The target is a CBS domain-containing protein from Hyphomicrobiales.

Target sequence: MHQFLEQTVDRYMTRDVRTVSCDLTMDKLNDLFASDDFNAYPVVDDQREAIGLVTKFDFLKCFAITLSSVVPHYDELMRRAVSDVMIHEFIYVGPTTKLARVLQLMVEHRLRSIPVMGGGRNLVGIISREDVMRALRDSTRGD

Starting nanobody, numbered sequentially along the chain: EVQLVESGGGVVQPGGSLRLSCVASRITFKLYVMAWYRQTPGNQRDWLATILSSGDANYADSVKGRFTVSRDNAKNTVYLQMNSLRPEDTALYYCRDSVYGYWGQGTLVTVSS

Structure prediction before any mutation:
Amino acid sequence: MHQFLEQTVDRYMTRDVRTVSCDLTMDKLNDLFASDDFNAYPVVDDQREAIGLVTKFDFLKCFAITLSSVVPHYDELMRRAVSDVMIHEFIYVGPTTKLARVLQLMVEHRLRSIPVMGGGRNLVGIISREDVMRALRDSTRGD
Amino acid sequence: EVQLVESGGGVVQPGGSLRLSCVASRITFKLYVMAWYRQTPGNQRDWLATILSSGDANYADSVKGRFTVSRDNAKNTVYLQMNSLRPEDTALYYCRDSVYGYWGQGTLVTVSS
């Protein structure tokens, strides 16, 4: 457990971050979730700066039925832009952030993935609950 | 700090047309994806149309074929051309910057005979 507390994001983050454009439509996002098995994608502008985060939860929220609802028009919802539904003010961490802090943020805010920013809006990675779980397992396997 | 200001609302008869404008001011960023919504009293804002940074547009089924969204990036302006207006189009119309999450204050459209 002490070794886990000393680990940093850069050791466990995914560096080859799959991102999506702010122009991406929901039907294309659905295809990405099906093919890539990721829980979240950072949304980038044409300068590849991170401007938002879209999760499977955000996607599913678009199909939620309300008490006053008419049955949702699936085709209409699938034409909407990802930027319409993404998280605009997302939580992020740096590459040298301790994993204990990442875990604290994930628990406090119920986050499944956190973008890793190097400086300004420079996206350098993403760290998921699965990455933190791997770090925990690595720290507890020691003899 | 973005201000989105809608204009062009008013009173028209059924079958009439209006053109709404949404001007973005005090921008420190590029406008990318812009959308139009409308709201009637006691209801949530309904999505109407989105215009992508490419200029491609998507529409809600309720307005498809009657409404057209367009943009003039040099003027930081998005337009909503509304044709064949019906009494059920009466609402407060909002512009939204979908990328940065800003809303305008709205412009009222009333369609009545």

All structures and binding outcomes here are computed predictions, and none has been measured.

Problem: What happens with tyrosine in place of Ser98, in the binder's CDR3?

Solution: The mutation is predicted to impair binding severely. Ser98 nestles against the target's Ser83 and Asp84, hydrogen-bonding to Asp84 and, through its backbone, to His88. The variant has no reliable placement, probably because the ring cannot fit. The starting design remains the baseline.

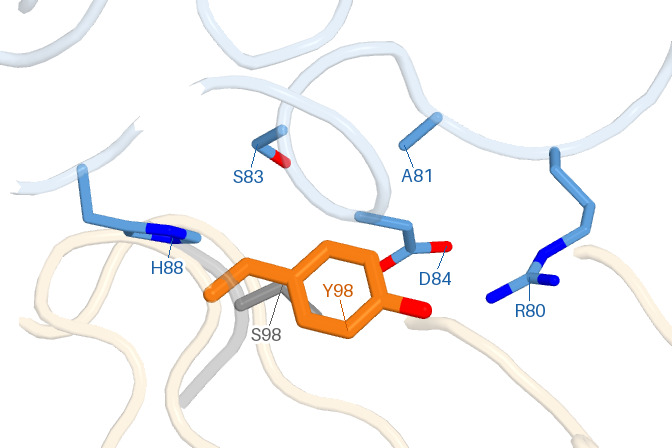
Tyrosine in place of Ser98, overlaid on the baseline pose near target Ser83, Asp84 and His88, with the old side chain gray, the new one orange and target residues blue. Throughout, dashed lines are the polar contacts of just the one model drawn; the description keeps to bonds found in a majority of the models.

Problem: How does alanine in place of Val99, in CDR3, fare?

Solution: It is predicted to improve binding and enters the baseline. Alanine gives up valine's packing against the target's Cys22 and Ile51 but keeps the backbone hydrogen bond to His88. The binder's Val33 gains packing with Asp23 and Thr50 with Asp84, while Tyr100 hydrogen-bonds to Asp45. A smaller side chain may let its neighbours settle closer.

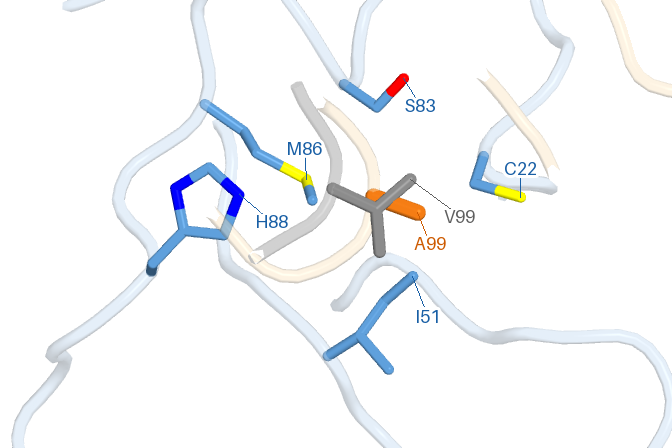
Alanine in place of Val99, with target Cys22, Ile51 and His88.

Problem: What follows from serine in place of Val33, in CDR1?

Solution: This is predicted to impair binding greatly, and the baseline stands. Val33 rests against the target's Cys22, Asp23 and Ser83, whereas the variant finds no convincing position. Serine probably offers too little nonpolar surface.

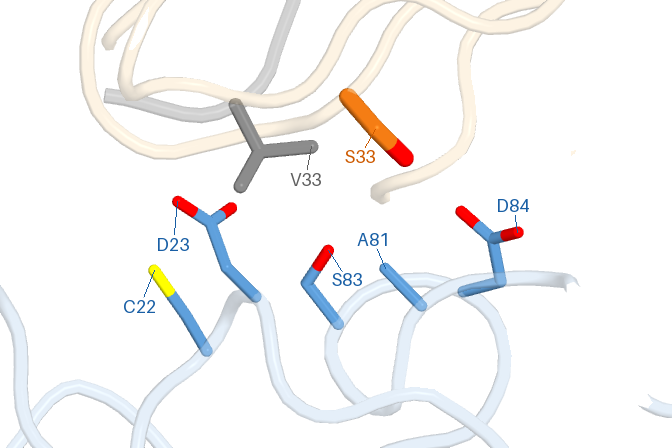
Serine in place of Val33, with target Cys22, Asp23 and Ser83.

Problem: What does asparagine in place of Ser53, in CDR2, do?

Solution: It is predicted to impair binding and is dropped. Ser53 hydrogen-bonds to the target's Asp23 through side chain and backbone, while asparagine makes no lasting contact. The longer amide may not suit this close approach.

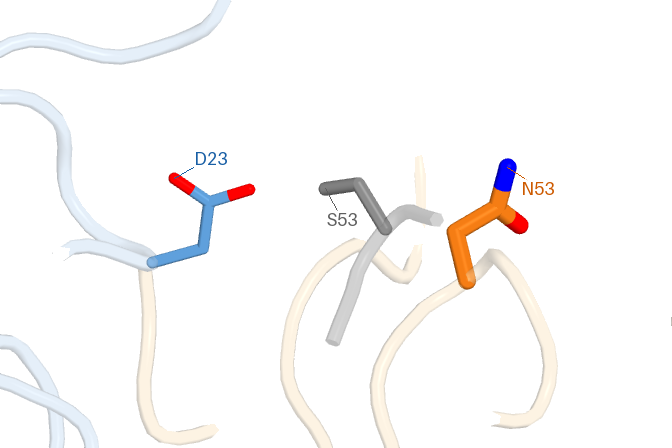
Asparagine in place of Ser53, with target Asp23.

Problem: And aspartate in place of Ser53?

Solution: This variant is predicted to impair binding sharply, so serine stays. Where serine hydrogen-bonds to the target's Asp23, aspartate would bring a like charge. Repulsion could explain why no dependable complex emerges.

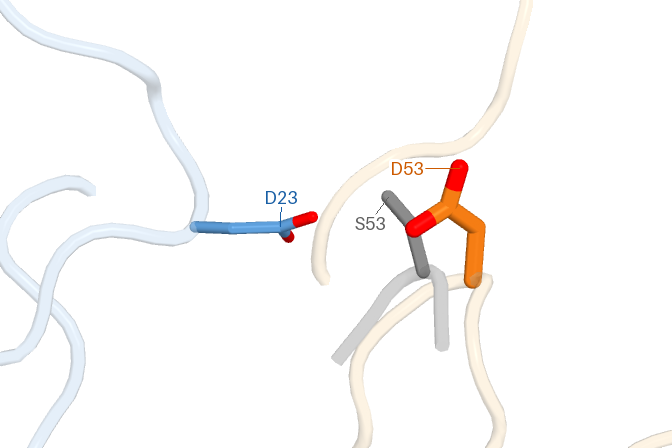
Aspartate in place of Ser53, overlaid on the baseline pose by target Asp23.

Problem: What is the effect of arginine in place of Asn58, in CDR2?

Solution: Arginine is predicted to impair binding badly and is set aside. Asn58 lies against the target's Arg79 and hydrogen-bonds to its backbone. The variant cannot be placed with confidence, plausibly because a long, positive side chain crowds and repels Arg79.

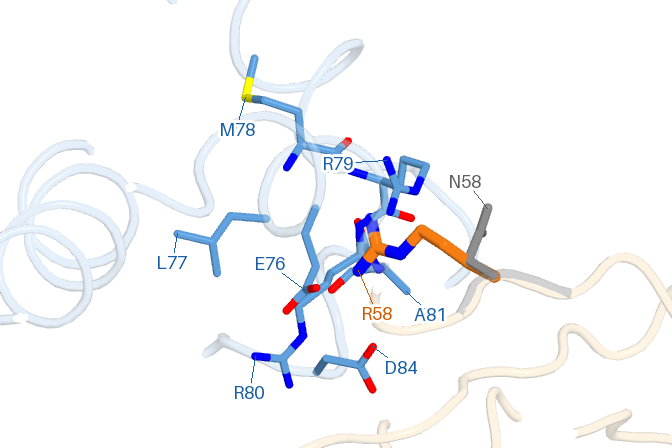
Arginine in place of Asn58, overlaid on the baseline pose near target Glu76, Arg79 and Arg80.

Problem: What happens with proline in place of Tyr32, in CDR1, plus threonine in place of Leu52, in CDR2?

Solution: The pair is predicted to impair binding heavily, and neither is kept. Tyr32 touches the target's Cys22, Asp45 and Asp46 and hydrogen-bonds to Asp46, but proline reaches only Cys22. Threonine, like leucine, meets Asp23. The binder also loses Lys30's salt bridge to Asp46 and Thr50's packing against Asp84. Losing the ring may matter, but the mutations' effects cannot be separated.

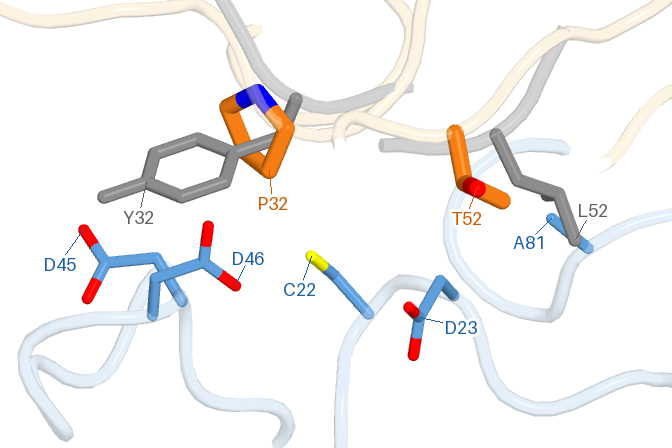
Proline in place of Tyr32 and threonine in place of Leu52, with target Cys22, Asp23, Asp45 and Asp46.

Problem: How does asparagine in place of Ala99, in CDR3, compare?

Solution: It is predicted to impair binding greatly, so alanine remains. Ala99 makes a backbone hydrogen bond to the target's His88, while the variant has no trustworthy pose. Since the similarly sized valine is accommodated, a polar amide near the target's Cys22 and Ile51 may be the difficulty.

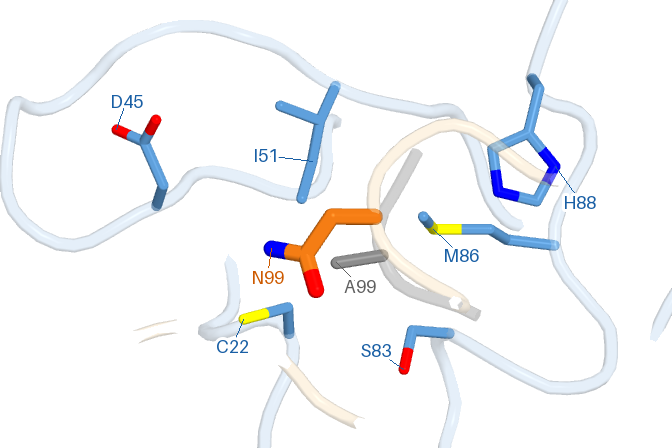
Asparagine in place of Ala99, overlaid on the baseline pose near target Cys22, Ile51 and His88.

Problem: What comes of valine in place of Leu52, in CDR2?

Solution: The mutation is predicted to impair binding and is discarded. Valine still packs against the target's Asp23, but the binder's neighbouring Ser53 loses its backbone hydrogen bond to that residue. Branching next to the backbone may shift the loop.

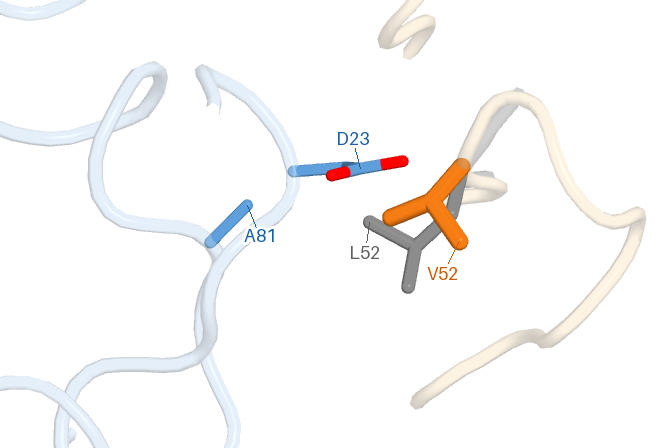
Valine in place of Leu52, with target Asp23 and Ala81.

Problem: What does asparagine in place of Gly101, in CDR3, do?

Solution: Asparagine is predicted to improve binding, and this variant becomes the baseline. Glycine's backbone hydrogen bond to the target's His88 gives way to packing against that residue. The added surface may outweigh both that loss and the approach of the binder's Arg96 to the target's like-charged Arg80.

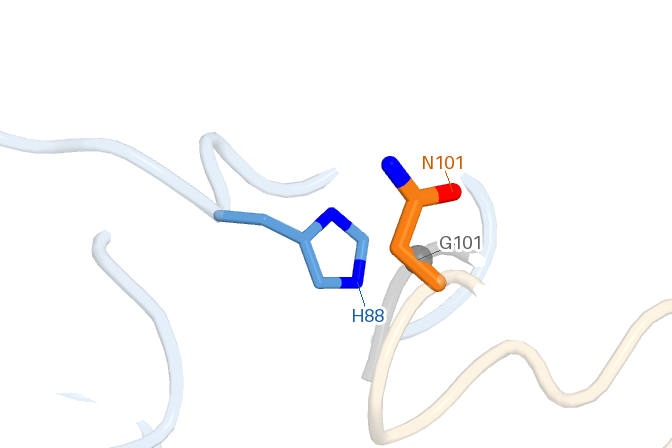
Asparagine in place of Gly101, with target His88.

Problem: What about arginine in place of Phe29, in CDR1, with histidine in place of Tyr59, in CDR2?

Solution: Together they are predicted to improve binding, and both join the baseline. Phe29 only grazes the target's Asp45 and Gln47, whereas arginine forms salt bridges with Asp45 and Glu49. Histidine merely brushes the target's Arg79, losing Tyr59's backbone hydrogen bond to it. The binder's Tyr32 gains a hydrogen bond to the Asp46 backbone, while Lys30 loses its salt bridge to Asp46 and Ser53 its hydrogen bonds to Asp23. Charge pairing is a plausible explanation, though neither mutation is tested alone.

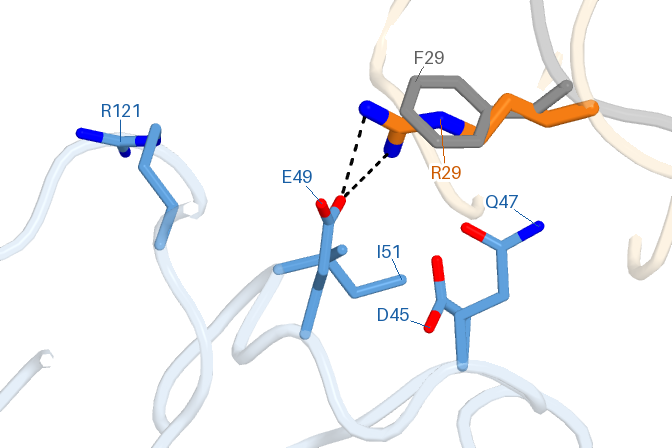
Arginine in place of Phe29, with target Asp45, Gln47 and Glu49.

Problem: How does proline in place of Arg96, in CDR3, fare?

Solution: It is predicted to impair binding severely, and arginine stays. Arg96 hydrogen-bonds to the backbone of the target's Asp84, and the variant has no credible placement. Proline cannot donate a hydrogen bond and may also distort the base of the loop.

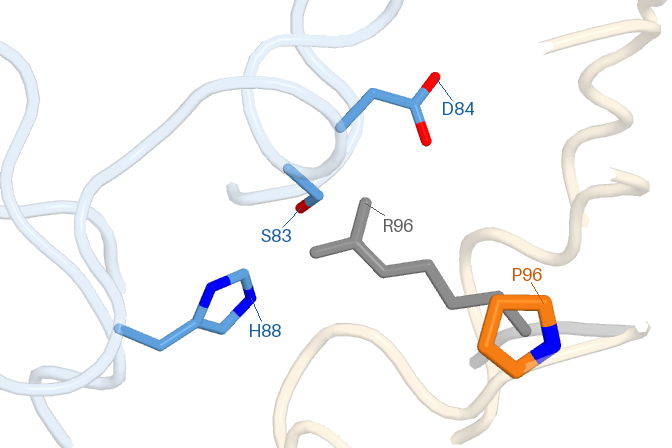
Proline in place of Arg96, overlaid on the baseline pose near target Ser83, Asp84 and His88.

Problem: What follows from histidine in place of Asn101, in CDR3?

Solution: Histidine is predicted to impair binding, leaving the baseline unchanged. Both side chains lie against the target's His88, so the contacts do not explain the difference.

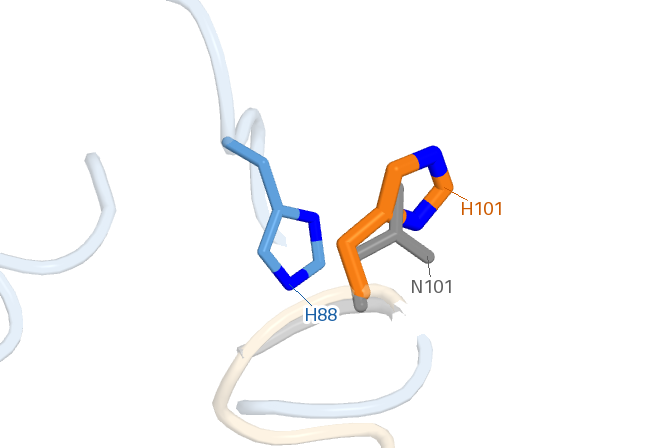
Histidine in place of Asn101, with target His88.

Problem: And threonine in place of Asn101?

Solution: This is predicted to impair binding by a wide margin and is not kept. Threonine preserves the packing against the target's His88 and adds a hydrogen bond to it. However, the binder's Val33 loses its packing with Ser83, and Thr50 with Asp84. The local gain may come at the expense of the wider fit.

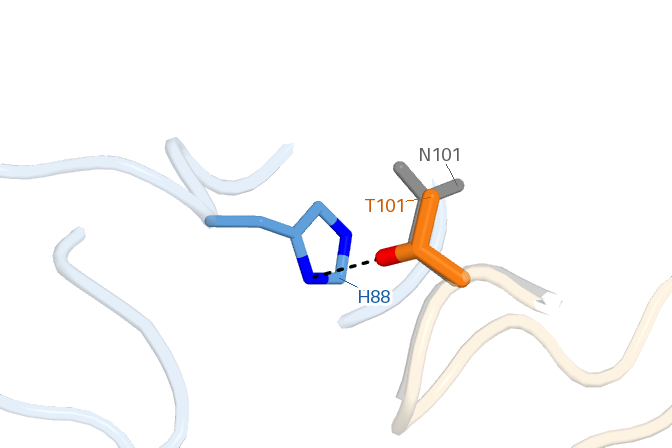
Threonine in place of Asn101, with target His88.

Problem: What happens with tyrosine in place of Arg29 and tryptophan in place of Lys30, both in CDR1?

Solution: The combination is predicted to impair binding greatly, and the baseline holds. Arg29 forms salt bridges with the target's Asp45 and Glu49, and Lys30 skims Asp46. The variant has no reliable pose. Trading positive charges for bulky rings probably suits this acidic loop poorly, though neither mutation can be singled out.

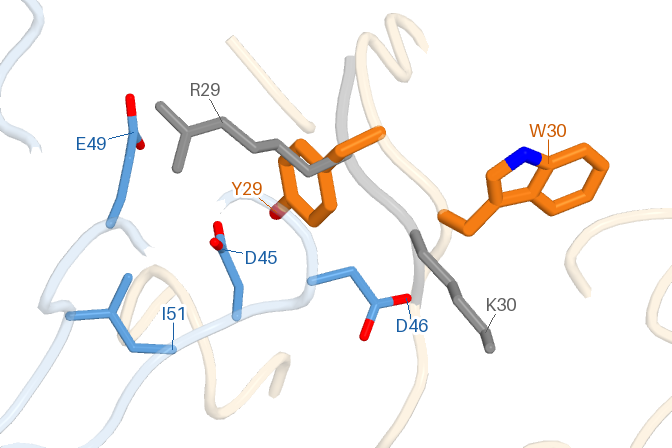
Tyrosine in place of Arg29 and tryptophan in place of Lys30, overlaid on the baseline pose near target Asp45, Asp46 and Glu49.

The best design carries arginine in place of Phe29, histidine in place of Tyr59, alanine in place of Val99 and asparagine in place of Gly101. It has a confidently modelled interface and is predicted to bind far better than the starting nanobody.

Final sequence: EVQLVESGGGVVQPGGSLRLSCVASRITRKLYVMAWYRQTPGNQRDWLATILSSGDANHADSVKGRFTVSRDNAKNTVYLQMNSLRPEDTALYYCRDSAYNYWGQGTLVTVSS

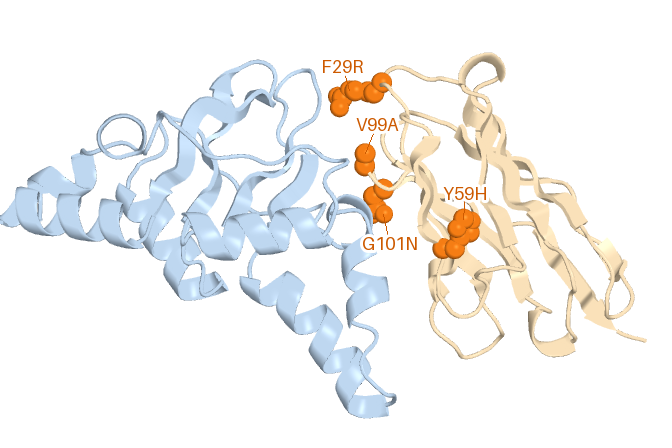
The final complex, with the target pale blue, the binder pale orange and side chains that differ from the start as orange spheres.

The predictions favor a binder that meets the target's Asp45, Asp46 and Glu49 with arginine at 29 and tyrosine at 32, although both positions were changed only in paired mutations. Near the target's Cys22 and Asp23, they favor nonpolar Val33, Leu52 and a small Ala99, with serine at 53 even though its hydrogen bonds do not persist. Along the target's Ser83, Asp84 and His88, they favor hydrogen-bonding Arg96, compact Ser98 and Asn101. The binder's Asn58 suits the target's Arg79, while Tyr37, Trp47, Thr50, Asp61 and Tyr100 make further contacts but were never varied.

The predictions argue against bulk at 98, polar replacements at 33 or 99, proline at 96, valine at 52, and histidine or threonine at 101. They also disfavor placing like charges beside the target's Asp23 or Arg79 from positions 53 and 58.